Substitutions in a minibinder against a VapC45 PIN-like domain

The target was the VapC45 PIN-like domain-containing protein from Actinomycetota.

Target sequence: MAARFFVDENDLALGKALAAMHDGVVYPGHPELPEVPRRTQDDLWLPVIGERQLVVITRDRRIRYRPVEKRAWVDHRVRGFVLTGTGSQSTTDSLAILERHWSALTALAEERPVGPWMHAVTTGSVREVDLS

Starting binder sequence: SKEEEDERILEFAKVLRPIREALKKELLAEFSKLGEEELKEVAREYGIESAKNAEDLADKVAGVIAESFTKDFKPYLEALRAQ

Folding the sequences together gives this model.
């Protein structure tokens, strides 16, 4: 069974495209995720994502540094991937990066079912971020 | 427009998925003809060193190859967007 993923509204088009390419991908406003409608703020969807055991995918590289969102990520034991390289500046670039690494991302989600954790994803790498 | 670009990306993703799945199916058919050692050699080229059994190994290798093939469409999407 593939892990289930959540793509945040930072790039909704990415979430929709990824959901079209893979089973188990949801995004804000998705029918299977009524708890997270469009325009839900980060501190409100992070607890939901933790409770639903979804794995986050986001282009918002600054989530690593914002204290409220980072604390919520840790407190709710969220697991996720942040696209951080210069090669992730468009929806098309981000989709290509995610497709390049998709097997690795799904393997990580399956191997590490207990959060919190975060990995930074670039064209060439998937690397764990220190959340301490 | 951004809306038109987003719709193009989504339409492409919907077309790409059945192509990837068809490619994976054909690869699995070809891999079923290989001996275990031949399959392990192919898997090694794609960095796959462990699996539950030969069937699982073939599935992982076919999946990785089919996924890598679909990423080769990125420049095509960029060219369409630029028009």
């Amino acid at each position: 069974m593939a892990a289930r993923f959540f793509v945040d509204e930072n790039d909704l088009a990415l979430g929709k495209a990824l959901a079209a390419m893979h089973d188990g991908v949801v995004y804000p406003g998705h029918p299977e995720l009524p708890e997270v409608p469009r325009r839900t703020q980060d501190d409100l969807w992070l607890p939901v994502i933790g409770e639903r055991q979804l794995v986050v995918i986001t282009r918002d590289r600054r989530i690593r540094y914002r204290p409220v969102e980072k604390r919520a990520w840790v407190d709710h034991r969220v697991r996720g991937f942040v696209l951080t390289g210069t090669g992730s500046q468009s929806t098309t670039d981000s989709l290509a990066i995610l497709e390049r690494h998709w097997s690795a991302l799904t393997a990580l989600a399956e191997e590490r079912p207990v959060g919190p954790w975060m990995h930074a994803v670039t064209t060439g790498s998937v690397r764990e971020v220190d959340l301490s | 427009s951004k809306e038109e670009e987003d719709e193009r990306i989504l339409e492409f993703a919907k077309v790409l998925r059945p192509i990837r799945e068809a490619l994976k199916k054909e690869l699995l058919a070809e891999f079923s003809k290989l001996g275990e050692e031949e399959l392990k050699e192919v898997a090694r080229e794609y960095g796959i060193e462990s699996a539950k059994n030969a069937e699982d190994l073939a599935d992982k290798v076919a999946g990785v190859i089919a996924e890598s093939f679909t990423k080769d469409f990125k420049p095509y999407l960029e060219a369409l967007r630029a028009q």

Every structure described here was predicted, and every outcome was inferred from those predictions rather than measured.

(1) Glutamate in place of the binder's Leu28, with lysine in place of Glu49, came out ahead of the starting design in the prediction. The binder, which had lacked a reliable pose, now adopted one. Neither Glu28 in the first helix nor Lys49 in a loop touched the target consistently, so contacts did not explain the gain. This mutant became the parent, the best design so far and the basis for further substitutions.

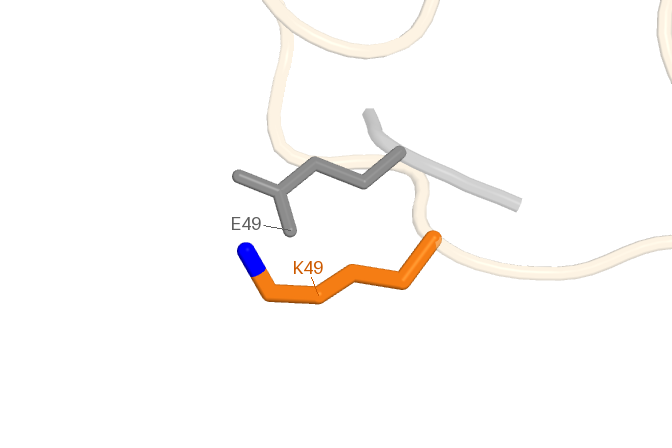
Lysine in place of Glu49, with no target residue near enough to draw; close-ups show old side chains in gray, new ones in orange and target residues in blue. Only one of the repeated predictions is pictured each time, with dashes for its possible hydrogen bonds; only those that persist from model to model count as bonds in the text.

(2) A mutant with valine in place of both Ile48 and Ser68, and lysine in place of Pro75, fell behind the parent in the prediction. None of the original residues had held a steady contact, yet the pose became uncertain. Valine favors helices only weakly and may have suited position 68 in the third helix poorly, but its effect was not isolated.

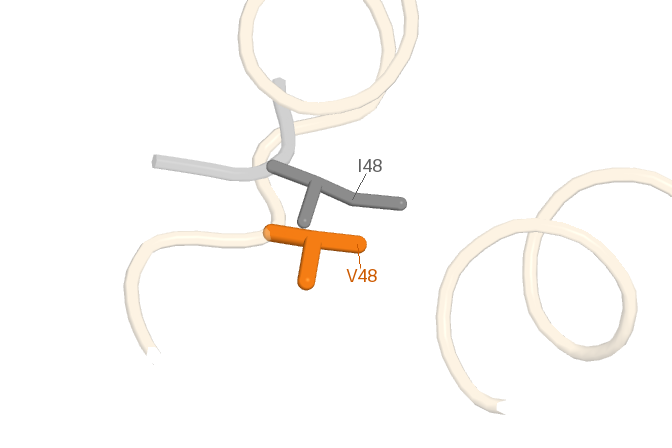
Valine in place of Ile48, with no target residue within drawing range.

(3) With glycine in place of Ala22 and valine in place of Ser68, the prediction again put the mutant behind. Neither site had engaged the target consistently, and no dependable pose remained. Glycine's flexibility may have loosened the first helix.

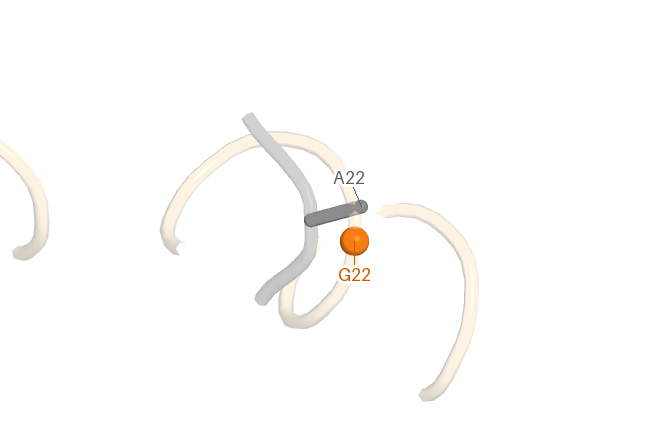
Glycine in place of Ala22, with no target residue close enough to show.

(4) Lysine in place of Glu21 and methionine in place of Phe69 came out far behind in the prediction. The binder could no longer be placed reliably, although neither residue had been a steady contact. The charge reversal or the missing aromatic ring may have disturbed its own fold.

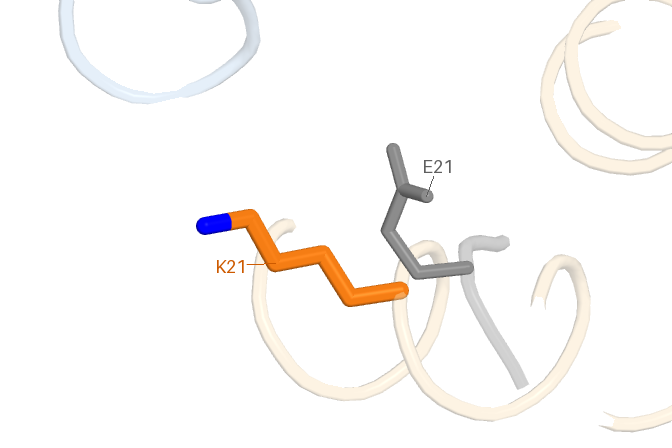
Lysine in place of Glu21, with no target residue near enough to draw.

(5) Glutamate in place of Pro18, valine in place of Ser68 and methionine in place of Phe69 left the mutant about level in the prediction, and the parent was retained. No stable contact formed at these sites, while the binder's Arg17 lost its packing against target His22 and its Arg20 lost a hydrogen bond to the backbone of target Met21. Val68 and Met69 were thus tolerated here, perhaps because replacing a helical proline offset their cost.

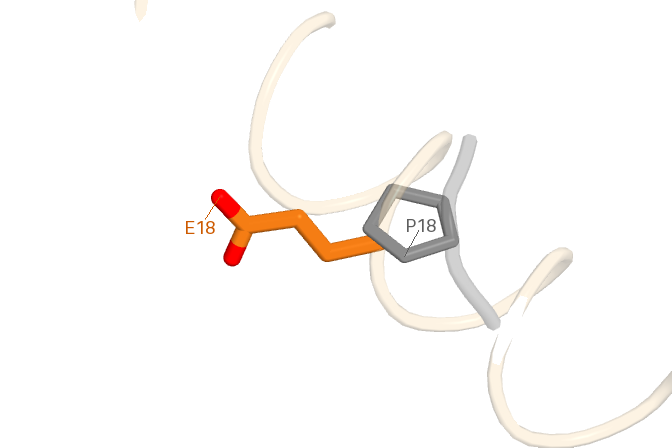
Glutamate in place of Pro18, with no target residue within drawing range.

(6) Lysine in place of Ser32, aspartate in place of Asn53 and glutamate in place of Asp72 came out far ahead in the prediction, giving a new parent. Asp72's salt bridge with target Arg100 disappeared, and none of the new side chains made a lasting contact. Instead the pose shifted: binder Phe12 settled against target Leu95, while binder Arg17 and Arg20 hydrogen-bonded to the backbones of target Met21 and Glu99, respectively. Binder Ile9, Arg20 and Glu67 gave up contacts with target Thr92, Met21 and Ser103, in that order. The rearrangement probably underlay the gain, but could not be assigned to one substitution.

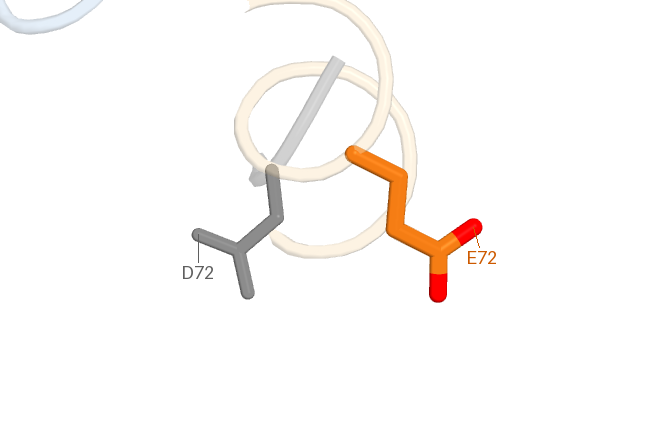
Glutamate in place of Asp72, with the old binder laid onto the new pose and no target residue near enough to draw.

(7) The mutant carrying threonine in place of Ile9 and tryptophan in place of Val64 came out behind in the prediction. Ile9 had packed against target Thr91, whereas the smaller, more polar threonine only brushed Ala17, Thr91, Thr92 and Leu95 there. Trp64 rested against target Arg100, which valine had scarcely reached, but this may not have compensated for looser packing at position 9.

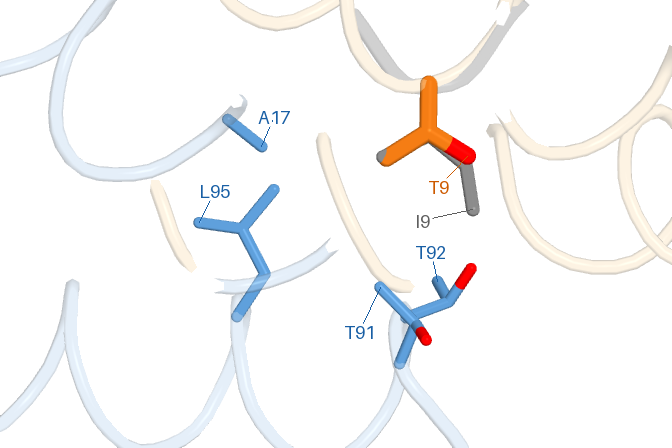
Threonine in place of Ile9, beside target Ala17, Thr91, Thr92 and Leu95.

(8) Valine in place of Ile48 and lysine in place of Pro75 moved the mutant ahead in the prediction, and it became the parent. Neither site contacted the target steadily, but binder Ile9 and Phe73 both gained packing against target Thr92. Removing proline may have regularized the third helix near Phe73. The same pair had trailed in mutant 2, though on a different parent and alongside Val68.

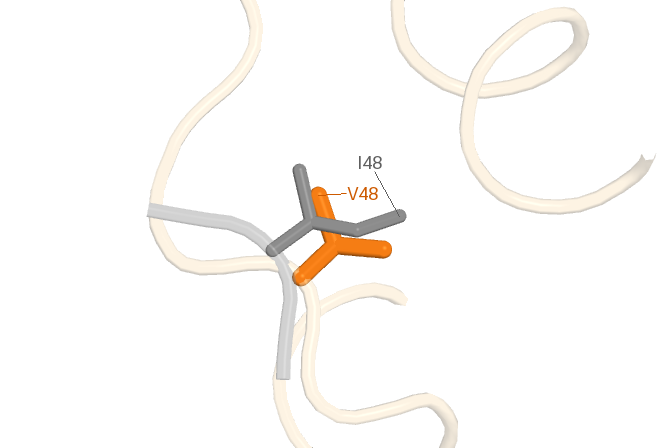
Valine in place of Ile48, with no target residue close enough to show.

(9) Tyrosine in place of Glu67, combined with glutamate in place of Phe73, fell far behind in the prediction. Glu67 had lain against target Ala96 and Arg100, forming a salt bridge with the latter, and Phe73 had covered target Thr92. The mutant had no reliable pose, plausibly because it surrendered both a charge pair and a nonpolar contact.

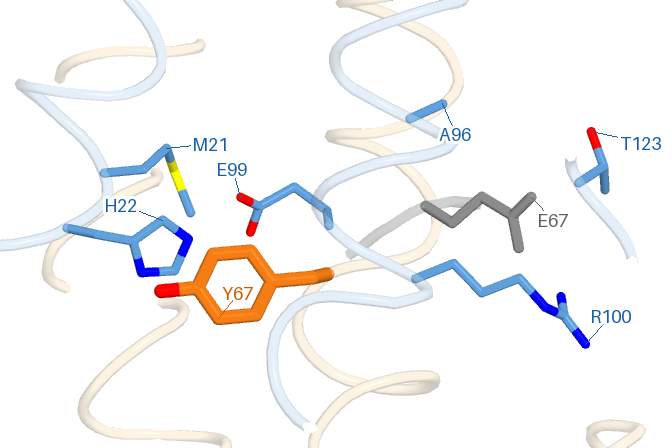
Tyrosine in place of Glu67, laid onto the parent's pose, with target Met21, His22, Ala96, Glu99, Arg100 and Thr123.

(10) The prediction placed methionine in place of Leu10, with glutamate in place of Asp59, behind the parent. Methionine packed against target Lys16, as leucine had. Asp59, however, had hydrogen-bonded to target Ser103, which glutamate only grazed. The longer side chain may have carried the same carboxylate out of position.

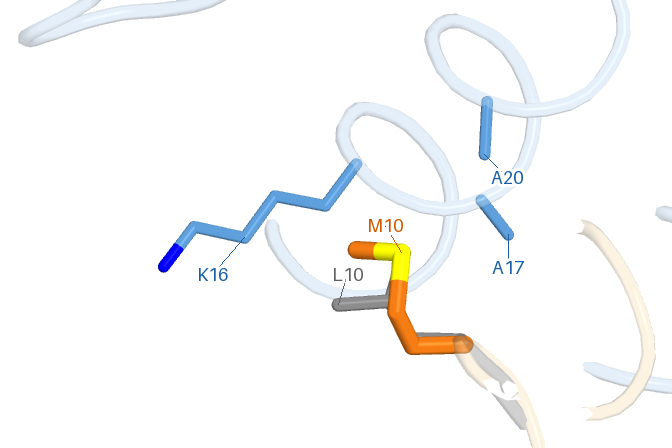
Methionine in place of Leu10, beside target Lys16, Ala17 and Ala20.

(11) Valine in place of Lys2 and asparagine in place of Lys49 came out far behind in the prediction. Lys2 had made no regular contact and Lys49 had only skimmed target Gly124, so contacts did little to explain why the pose became unreliable. The loss of two positive charges may have contributed.

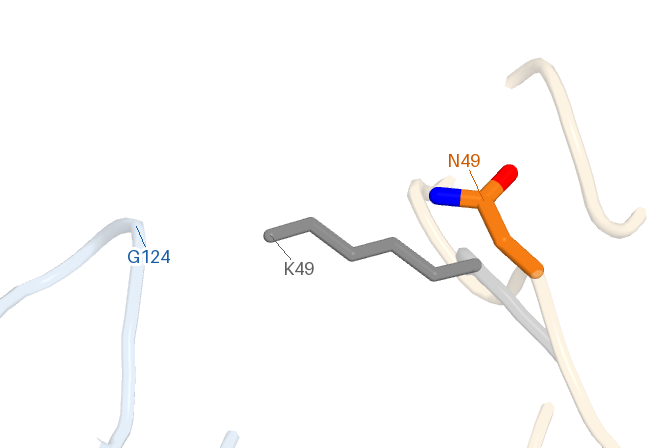
Asparagine in place of Lys49, laid onto the parent's pose, near target Gly124.

(12) Isoleucine in place of Leu16 and glycine in place of Lys74 put the mutant far behind in the prediction, with no trustworthy pose. Leu16 had packed against target Met21, a fit that isoleucine's different branching might have spoiled. Lys74 had lain along target Thr92 and Asp93 and paired with the latter's charge, neither of which a glycine could be expected to reproduce.

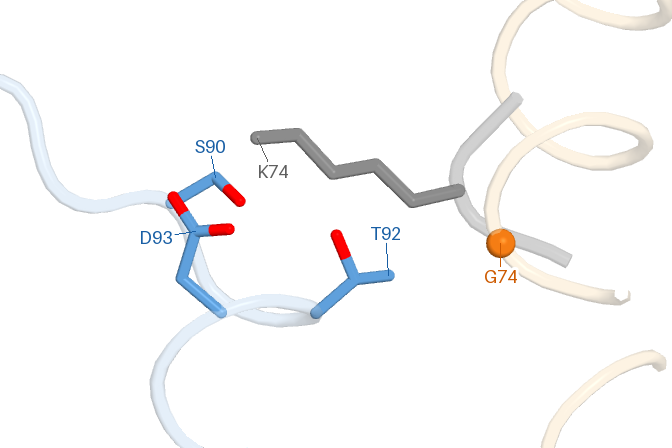
Glycine in place of Lys74, laid onto the parent's pose, with target Ser90, Thr92 and Asp93.

(13) Alanine in place of Phe12, tryptophan in place of Lys60 and leucine in place of Lys74 together came out far behind in the prediction. Alanine lost the ring's packing against target Leu95, and leucine kept the contact with target Thr92 but not the salt bridge to Asp93. Binder Ile9, Asp59 and Ala66 also lost their respective interactions with target Thr92, Ser103 and Glu99. Trp60 packed against target Ala104, where lysine had just reached Ser103, and binder Lys71 met target Ala96, but these additions were apparently insufficient.

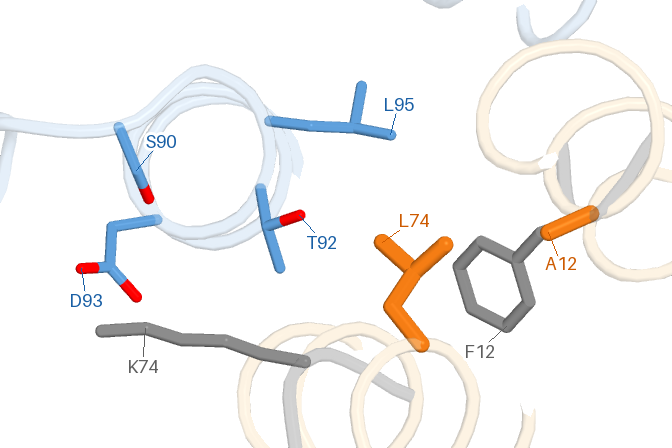
Leucine in place of Lys74 and alanine in place of Phe12, with target Ser90, Thr92, Asp93 and Leu95.

(14) With leucine in place of Ile9 and asparagine in place of Gly63, the mutant finished behind in the prediction. Leucine kept target Thr91 but exchanged Thr92 for Ala17. Asparagine hydrogen-bonded to target Ser103, whereas glycine had lightly touched Glu99 and Arg100. Meanwhile binder Phe12 left target Leu95, and binder Arg20 lost its hydrogen bond and salt bridge to target Glu99, losses that probably outweighed the new bond.

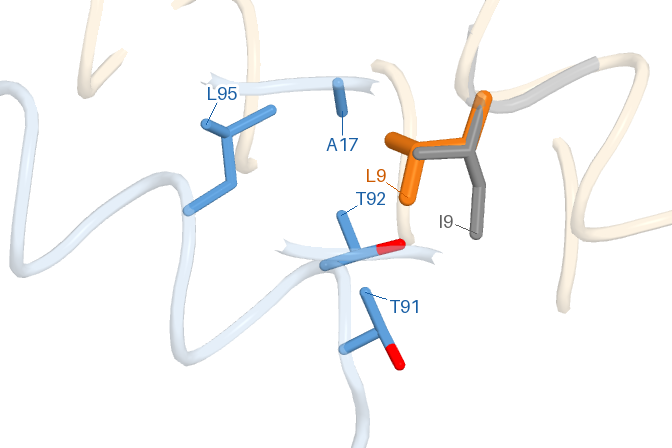
Leucine in place of Ile9, beside target Ala17, Thr91, Thr92 and Leu95.

(15) Glutamate in place of Lys60 and tyrosine in place of Lys71 dropped far behind in the prediction. These lysines had made only glancing contact with target Ser103 and Ala96, respectively, yet the pose became uncertain. As in mutant 11, two positive charges were removed, which may have mattered near the target's Asp93 and Glu99.

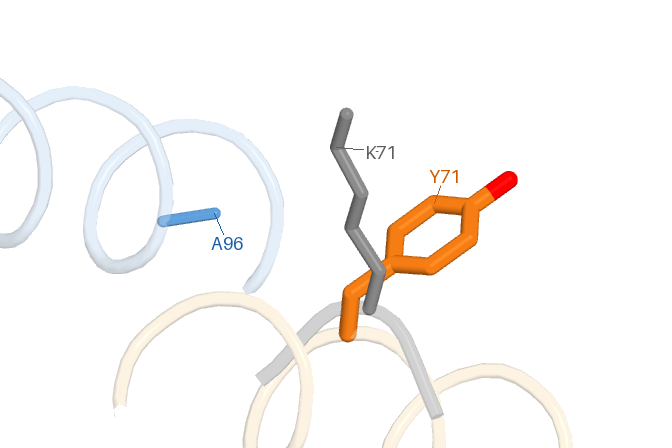
Tyrosine in place of Lys71, laid onto the parent's pose, near target Ala96.

(16) Tyrosine in place of Arg20, with valine in place of Asp59, came out far behind in the prediction and could not be positioned reliably. Arg20 had packed against target Met21 while binding both the backbone and the carboxylate of Glu99, a combination unavailable to an uncharged ring. Valine likewise could not replace Asp59's hydrogen bond to target Ser103. Either loss could have been responsible.

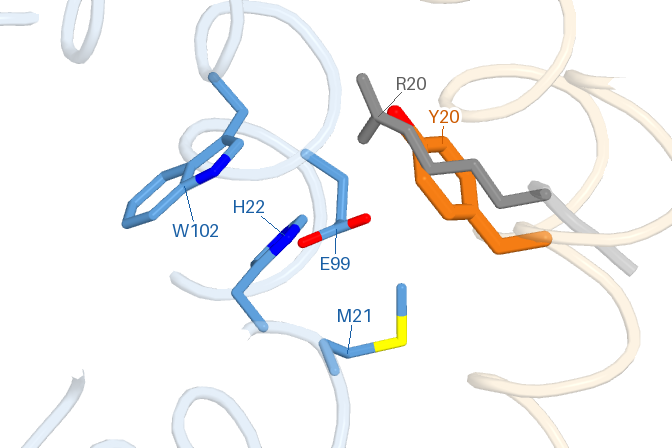
Tyrosine in place of Arg20, laid onto the parent's pose, with target Met21, His22, Glu99 and Trp102.

(17) The mutant with valine in place of Ile9 and lysine in place of Glu67 was far behind in the prediction and lacked a settled pose. Valine offered less surface to target Thr91 and Thr92, and lysine would be expected to repel target Arg100, which glutamate had attracted. Both replacements of Glu67 removed its negative charge, although neither was tested alone.

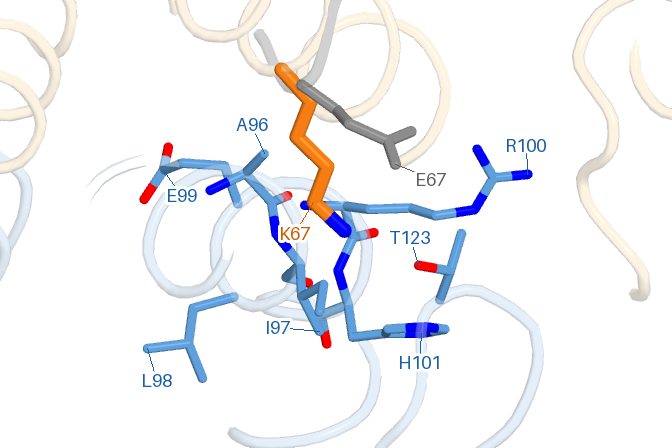
Lysine in place of Glu67, laid onto the parent's pose, with target Ala96, Ile97, Leu98, Glu99, Arg100, His101 and Thr123.

(18) Tyrosine in place of Leu10 and arginine in place of Lys49 came out roughly even with the parent in the prediction and were not carried forward. Tyrosine kept leucine's packing against target Lys16 and added Ala20, while arginine skimmed target Gly124 as lysine had. Binder Phe73 lost its contact with target Thr92, perhaps cancelling any benefit.

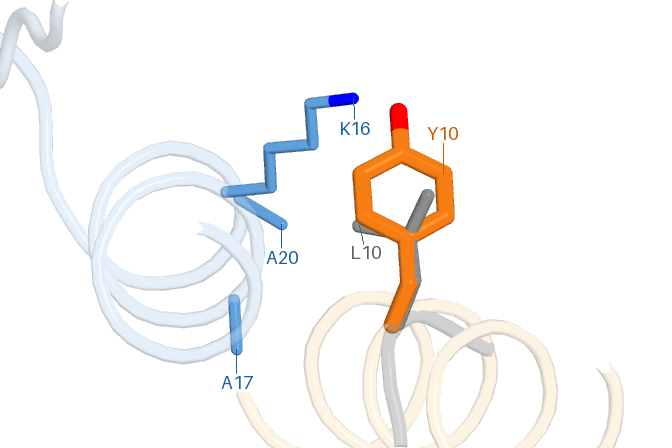
Tyrosine in place of Leu10, beside target Lys16, Ala17 and Ala20.

The best design was mutant 8, which came out far ahead of the start in the prediction and had a confidently modelled interface. It carried Glu28, Lys32, Val48, Lys49, Asp53, Glu72 and Lys75. None of these made more than a marginal target contact, suggesting that they acted through the binder's shape or charge.

Final binder sequence: SKEEEDERILEFAKVLRPIREALKKELEAEFKKLGEEELKEVAREYGVKSAKDAEDLADKVAGVIAESFTKEFKKYLEALRAQ

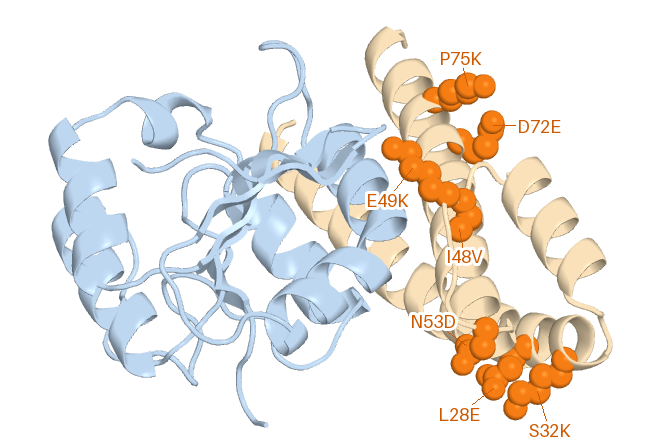
The final complex, with the target in pale blue, the binder in pale orange and side chains differing from the start as orange spheres.

The predictions favored an interface carried by the binder's first and third helices. In the first, they favored nonpolar side chains: Ile9 against target Thr91 and Thr92, Phe12 against Leu95, and Ala13 and Leu16 against Met21. Position 10 accommodated leucine or tyrosine beside target Lys16. Two arginines supplied charge and backbone hydrogen bonds, Arg17 to target Asp23 and the backbones of Ala20 and Met21, and Arg20 to target Glu99.

In the third helix, they favored a short acceptor, Asp59, for target Ser103, an acidic Glu67 for Arg100 and a basic Lys74 for Asp93, with binder Ala66, Thr70 and Phe73 packing along the same target helix. They disfavored removing these charge pairs, shrinking or reshaping Ile9 and Phe12, introducing helical glycines and stripping peripheral lysines of their charge. Because substitutions were always made in combination, each preference remained an inference.